Replacements in a minibinder against a HIRAN domain-containing protein

The target was a HIRAN domain-containing protein from Lentimicrobium saccharophilum.

Target sequence: MNRLEFLKQILAGFGGFWLAGKRAEAKPAEKPEPVSLGIMPVAGYRYYDGKKIENRIKPGDKARLKREPENKYDRDAIAVYIMGHKIGYIPRRHNPVIALMMDQQANVNATIAYVNKEEEEEGRVWVEVSV

Starting minibinder sequence: QDKSSIERLIIIRLKRILRRVKRKENIENIGLQLEQVRRIMERYGLPKDSEAWRLYRRVKRLFRKRKKQ

The two are predicted to dock like this:
Amino acid sequence: MNRLEFLKQILAGFGGFWLAGKRAEAKPAEKPEPVSLGIMPVAGYRYYDGKKIENRIKPGDKARLKREPENKYDRDAIAVYIMGHKIGYIPRRHNPVIALMMDQQANVNATIAYVNKEEEEEGRVWVEVSV
Amino acid sequence: QDKSSIERLIIIRLKRILRRVKRKENIENIGLQLEQVRRIMERYGLPKDSEAWRLYRRVKRLFRKRKKQ
Repeated sequence: MNRLEFLKQILAGFGGFWLAGKRAEAKPAEKPEPVSLGIMPVAGYRYYDGKKIENRIKPGDKARLKREPENKYDRDAIAVYIMGHKIGYIPRRHNPVIALMMDQQANVNATIAYVNKEEEEEGRVWVEVSV
Repeated sequence: QDKSSIERLIIIRLKRILRRVKRKENIENIGLQLEQVRRIMERYGLPKDSEAWRLYRRVKRLFRKRKKQ
């Protein structure tokens, strides 16, 4: 299954994902509603501290994003933290626009979308990123 | 957050995307980046006649054409 087919299945199962991308104009303009930039897996999860605290990670939990512009493997690298623990990175395919927004000092938010404990590799923990 | 600063960075990103579309390289990620750019331009209220929006529409049109080949 390619990534596009996987994303379509996720969006179909969670109908709100499509609406978050298409109908952001419903609210009055006092303060614009946050706009989702996507729901994405935490890359490298198995190599960091996520498993140590995984039983405490719940959907809706707030995650902290940290830019790593000095990362020699990826200038757009964005580390993901929850409860003070590094749990991985925003995937490279998702991070160029998000990193641009963060470097412009925009408010970029991340929340845990879900945890798939049956997944042993990439796809164990998913985050939604919004601006 | 200054609309001019956001627009300048969006234009830089869109020009990089345009180059990739013309070369037909790494096109699977381009759709995602274009949608994210669109959402950001709407979030920050960039005028629809701005340079960023004009470039976005050109890049989006070429991208759609390349995907259909």

Every structure and effect described here was computed by a predictive model rather than measured.

1. Relative to the starting binder, which was the first template (the best design so far), N29T with Q36I seemed in the prediction to strongly disfavor complex formation. On the binder's second helix, N29 had rested against target R93, while Q36 had touched target L37 and V97 and hydrogen-bonded to the L37 backbone. The variant could not be placed reliably, and neither replacement could be blamed individually. The template was kept.

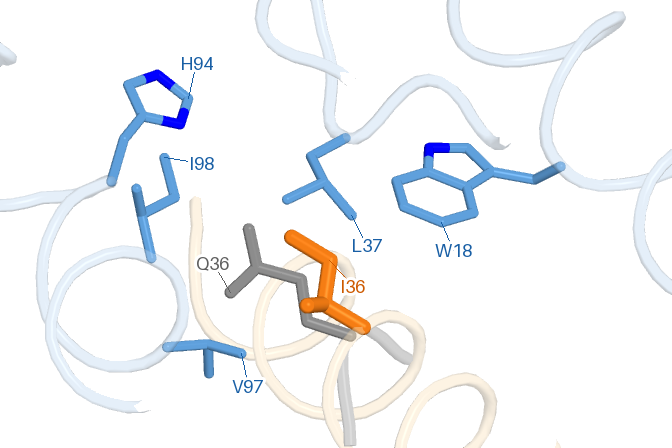
Q36I near target L37, H94 and V97, with the old side chain gray, the new one orange and target residues blue. Dashes in these pictures mark polar contacts in a single prediction; the discussion ignores those that don't recur across predictions.

2. Carrying R16K and L32I, the binder was greatly improved in predicted binding. R16, on the first helix, had sat near the like-charged target R75, whereas K16 made no consistent contact. I32 kept the leucine's contact with target H94 and added R93. Reduced repulsion, a better hydrophobic fit or both may have helped. This design became the template.

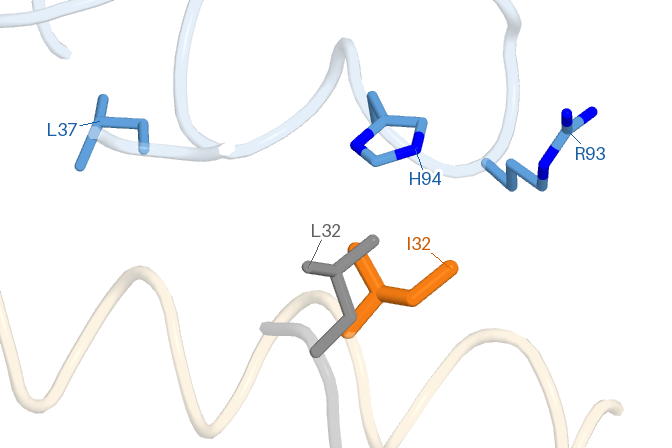
L32I near target L37, R93 and H94.

3. With N29T alone, the modelled interaction benefited. Threonine lay against target R93 as asparagine had, but its neighbors gained polar contacts: binder E28 formed a salt bridge with R93, binder Q33 hydrogen-bonded to the R93 backbone, and binder Q36 to target H94. The branched side chain may have seated this end of the helix better. T29 joined the template.

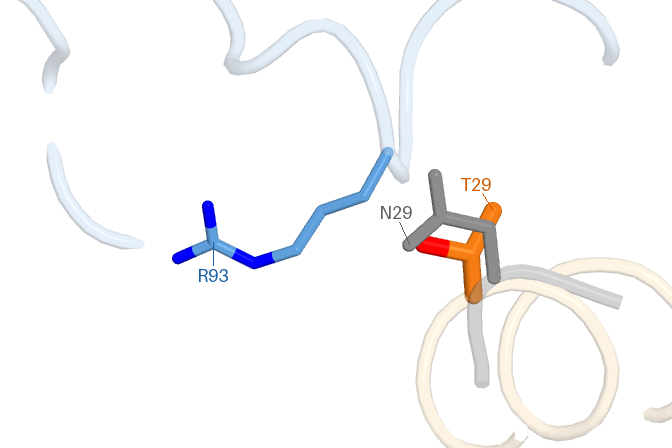
N29T beside target R93.

4. The Q36I variant was predicted to bind far less strongly than the template. Isoleucine still touched target L37, H94 and V97, but its hydrocarbon side chain could not reproduce the glutamine's hydrogen bonds to H94 and the L37 backbone. Binder E28 also lost its salt bridge. Added packing elsewhere apparently could not make up for these polar contacts, and Q36 stayed.

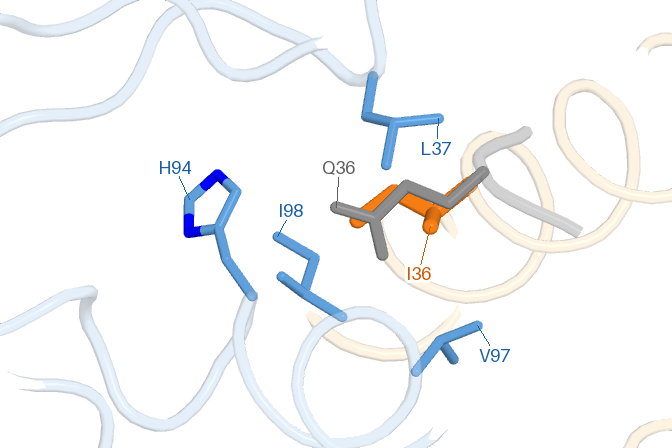
Q36I among target L37, H94, V97 and I98.

5. Relative to the template, L9Y with I32L strongly disfavored the modelled complex. Binder L9 had lain against target L100 and Q104, and binder I32 against target R93 and H94. No dependable arrangement emerged for the variant. Tyrosine may have been too bulky, but the return to leucine at 32 could also have contributed. Both were discarded.

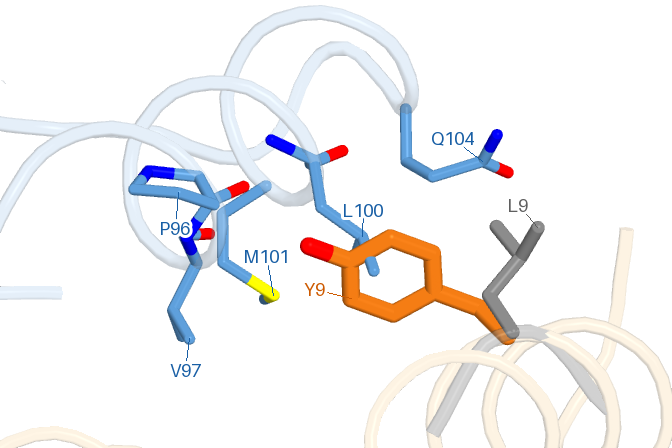
L9Y near target L100, M101 and Q104, with the variant laid onto the earlier design's pose.

6. Carrying R43H, the binder was essentially unchanged in predicted binding. Histidine preserved the arginine's packing against target P32, V35 and V131 but not its hydrogen bond to the V131 backbone, and binder Q36 lost its bond to target H94. Neither bond seemed essential. The template retained R43.

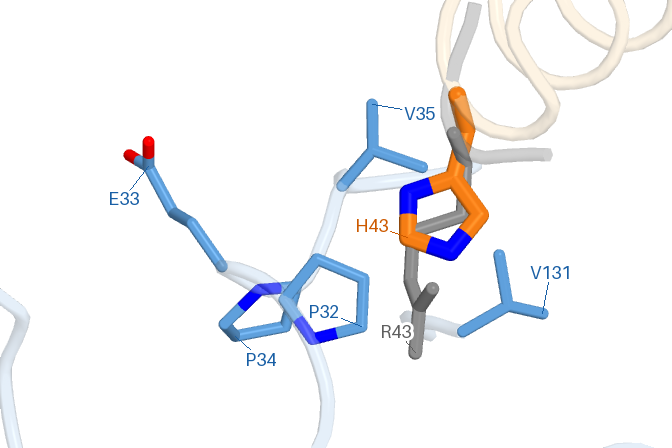
R43H near target P32, V35 and V131.

7. With Q33N, Q36I and R43H together, the computed interaction suffered badly. N33 kept the glutamine's contacts and added a hydrogen bond to the backbone of target V97. H43 lost target P32 and the bond to V131, and I36 again gave up the glutamine's hydrogen bonds. Given designs 4 and 6, Q36I was the likeliest cause, leaving the effect of Q33N unknown. None was kept.

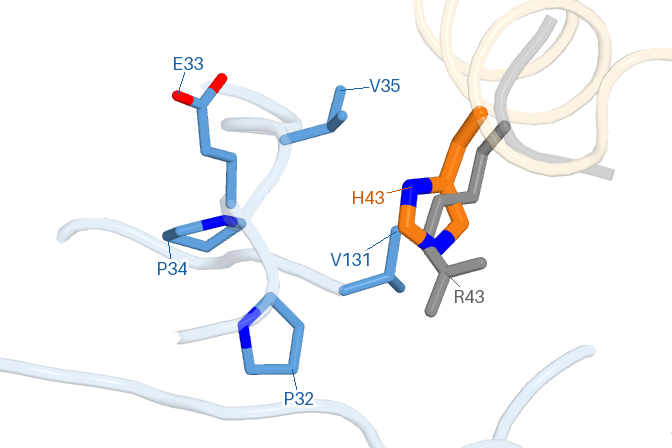
R43H beside target P32, V35 and V131.

8. The variant with R13W and Q33K was expected to bind much less strongly than the template. Binder R13 had touched target V97, while binder Q33 had covered target P96 and V97 and bonded to the R93 backbone. The model found no convincing placement for the variant. A bulky tryptophan or a lysine near the target's arginines could have been responsible, and both were dropped.

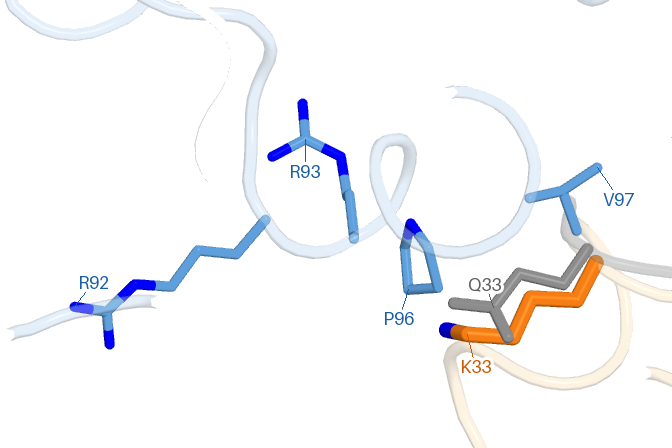
Q33K near target R92, R93, P96 and V97.

9. Relative to the template, R13E with E28R disfavored predicted complex formation. E13 only grazed target P96, V97 and L100, where arginine had rested on V97. R28 put a positive charge beside target R93 in place of a salt bridge. Repulsion was a plausible cause, although the replacements were not separated. The template stood.

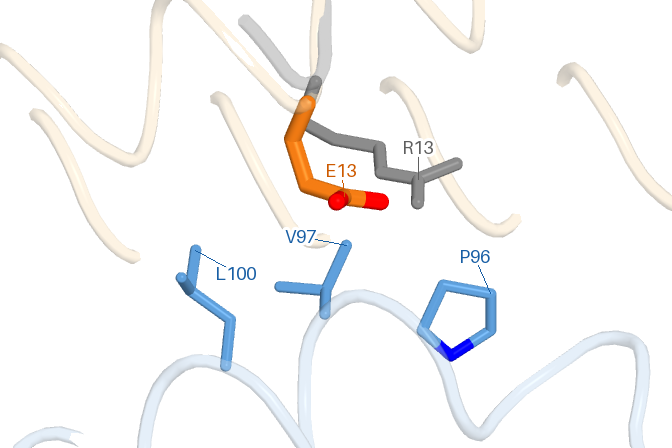
R13E near target P96, V97 and L100.

10. Carrying Q1L and I32H, the binder was severely impaired in modelled binding. The first residue, in a loop, only brushed the target in either form. H32 touched target H94 but lost R93, and the binder's E28 salt bridge and Q36 bond to H94 disappeared. The polar ring probably fitted this spot less well than isoleucine, though it was not tried alone. Neither was retained.

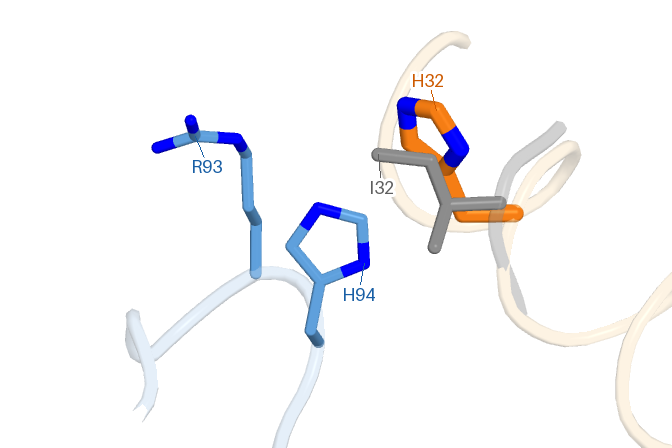
I32H beside target R93 and H94.

11. With Q1H, T29E and Q33I, the predicted interaction suffered greatly. H1 gained packing on target Q104, Q105 and A106 and a hydrogen bond to the Q104 backbone. E29 still touched target R93, but binder E28 lost its salt bridge. I33 kept only target P96, giving up V97 and the bond to the R93 backbone. Losses around R93 seemingly outweighed the gains at the terminus, and the template stayed.

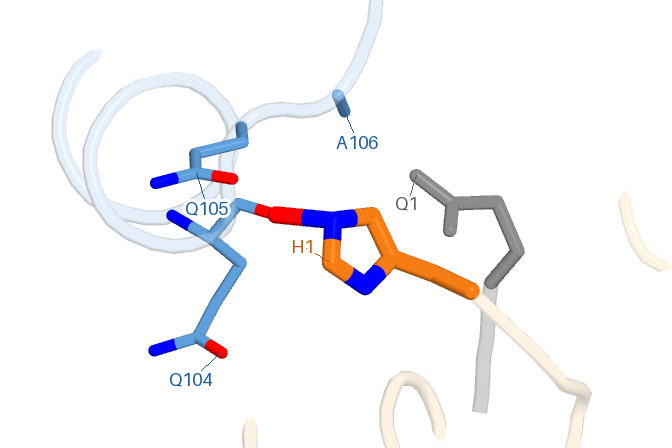
Q1H near target Q104, Q105 and A106.

12. The I40L variant was predicted to bind less strongly than the template. Leucine kept the isoleucine's contacts with target L37 and M101 and added V97, while binder R43 lost its packing on target V131. These contacts did not clearly explain the decline, though the different branching may have displaced neighboring side chains. I40 remained.

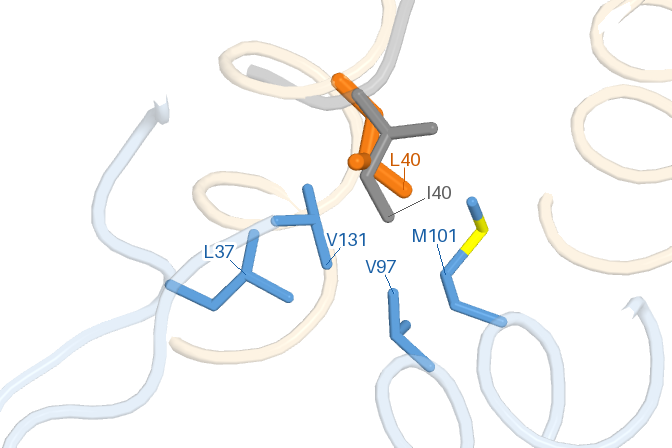
I40L among target L37, V97, M101 and V131.

13. Relative to the template, Q36D strongly disfavored complex formation in the model, which could not settle on a bound arrangement. Aspartate is shorter than glutamine, is charged and lacks the amide hydrogen-bond donor. Together with Q36I, this suggested that the pocket by target L37, H94 and V97 needed both reach and a neutral polar tip. Q36 was kept.

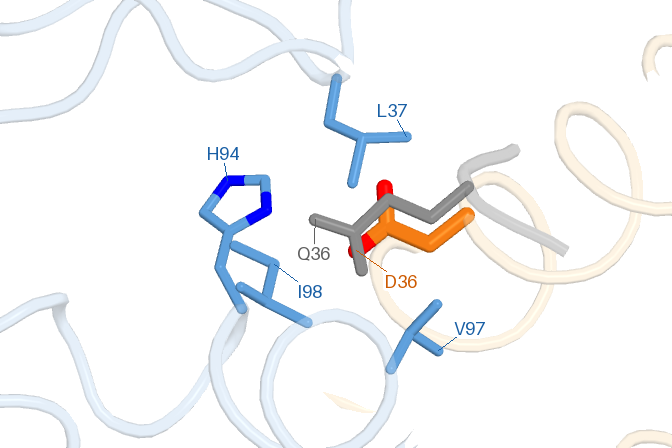
Q36D among target L37, H94, V97 and I98.

14. Carrying E7M, I12L and I40V, the binder was improved in predicted binding. Binder positions 7 and 12 made no lasting target contact before or after. The smaller V40 kept target M101 but lost L37, and the bond from binder Q36 to target H94 moved to that residue's backbone. The contacts offered no clear explanation, and no single replacement could be credited. All three entered the template.

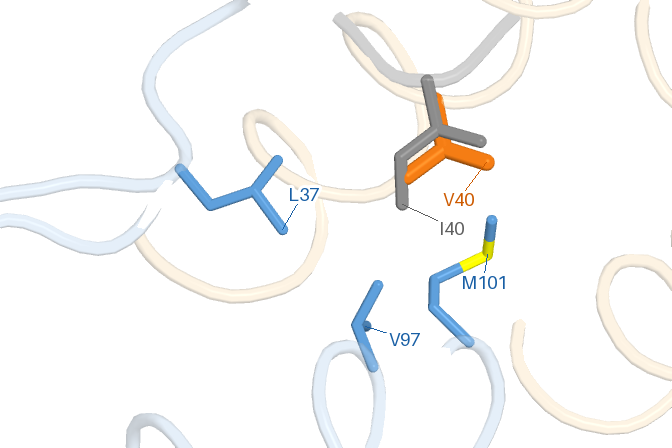
I40V near target L37, V97 and M101.

15. With R43Y, the computed interaction was about the same. The binder shifted, and tyrosine lay against target M101 and V131, giving up the arginine's contacts with P32 and V35 and its bond to the V131 backbone. As with histidine, a ring seemed an adequate substitute at this edge of the interface. The template kept R43.

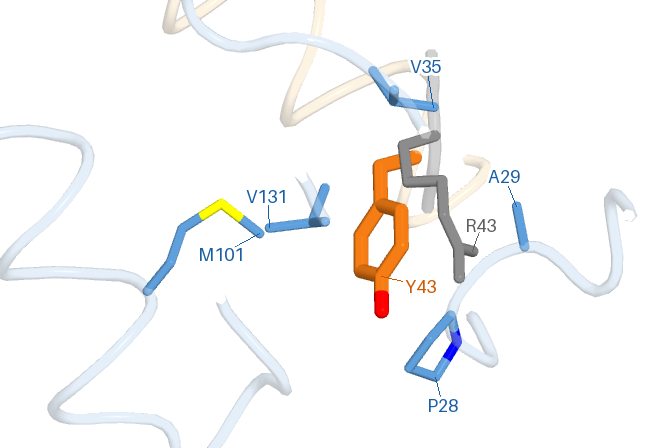
R43Y near target V35, M101 and V131, with the old binder laid onto the new pose.

16. The variant with R13A and R20M was predicted to bind more strongly than the template. R13 had touched target P96, and R20 had lacked a regular partner. Now A13 met target V97, and M20 covered P96. The binder shifted, bringing its L9 onto target M101 and its L12 onto target L100 and Q104, while second-helix residues lost some packing. Trading two arginines for nonpolar residues may have let the first helix settle onto this hydrophobic surface. Both were kept.

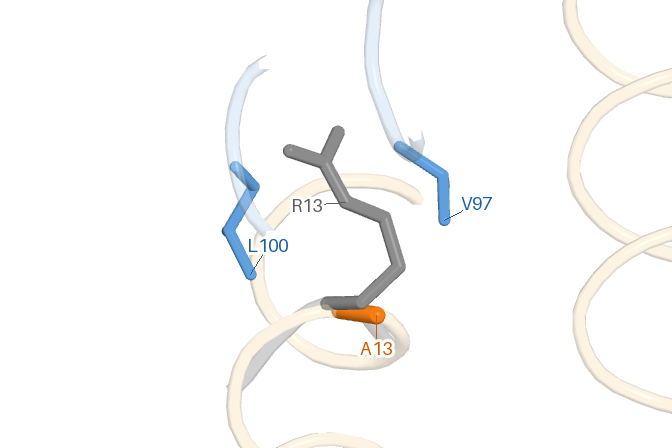
R13A near target V97 and L100, with the old binder laid onto the new pose.

Design 16 was the best overall, with a confidently modelled interface and far better predicted binding than the start. It carried E7M, I12L, R13A, R16K, R20M, N29T, L32I and I40V.

Final sequence: QDKSSIMRLIILALKKILRMVKRKENIETIGIQLEQVRRVMERYGLPKDSEAWRLYRRVKRLFRKRKKQ

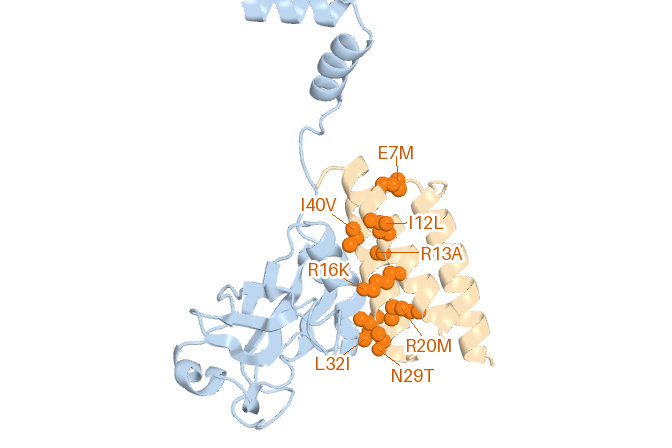
The whole final complex, with the target pale blue, the binder pale orange and side chains that differ from the start as orange spheres.

The predictions favored a binder that covered the target helix around P96, V97, L100 and M101 with nonpolar side chains. In the final model these included binder L9, L12, A13, I17, M20 and V37, while binder K16 formed a salt bridge with target D76 and bonded to the P96 backbone. Near target R93 and H94, the favored designs had compact, branched residues at binder positions 29 and 32, and a glutamine at 33 that bonded to the target backbone.

The clearest predicted preference was for glutamine at binder position 36, with its long, neutral hydrogen-bonding side chain; both isoleucine and aspartate were very costly. Position 40 accepted isoleucine or valine but fared worse with leucine, whereas position 43 tolerated arginine, histidine and tyrosine. On the weaker evidence of combined replacements, the predictions also argued against positive charge beside target R93, large aromatic residues at binder positions 9 and 13, and histidine at binder position 32.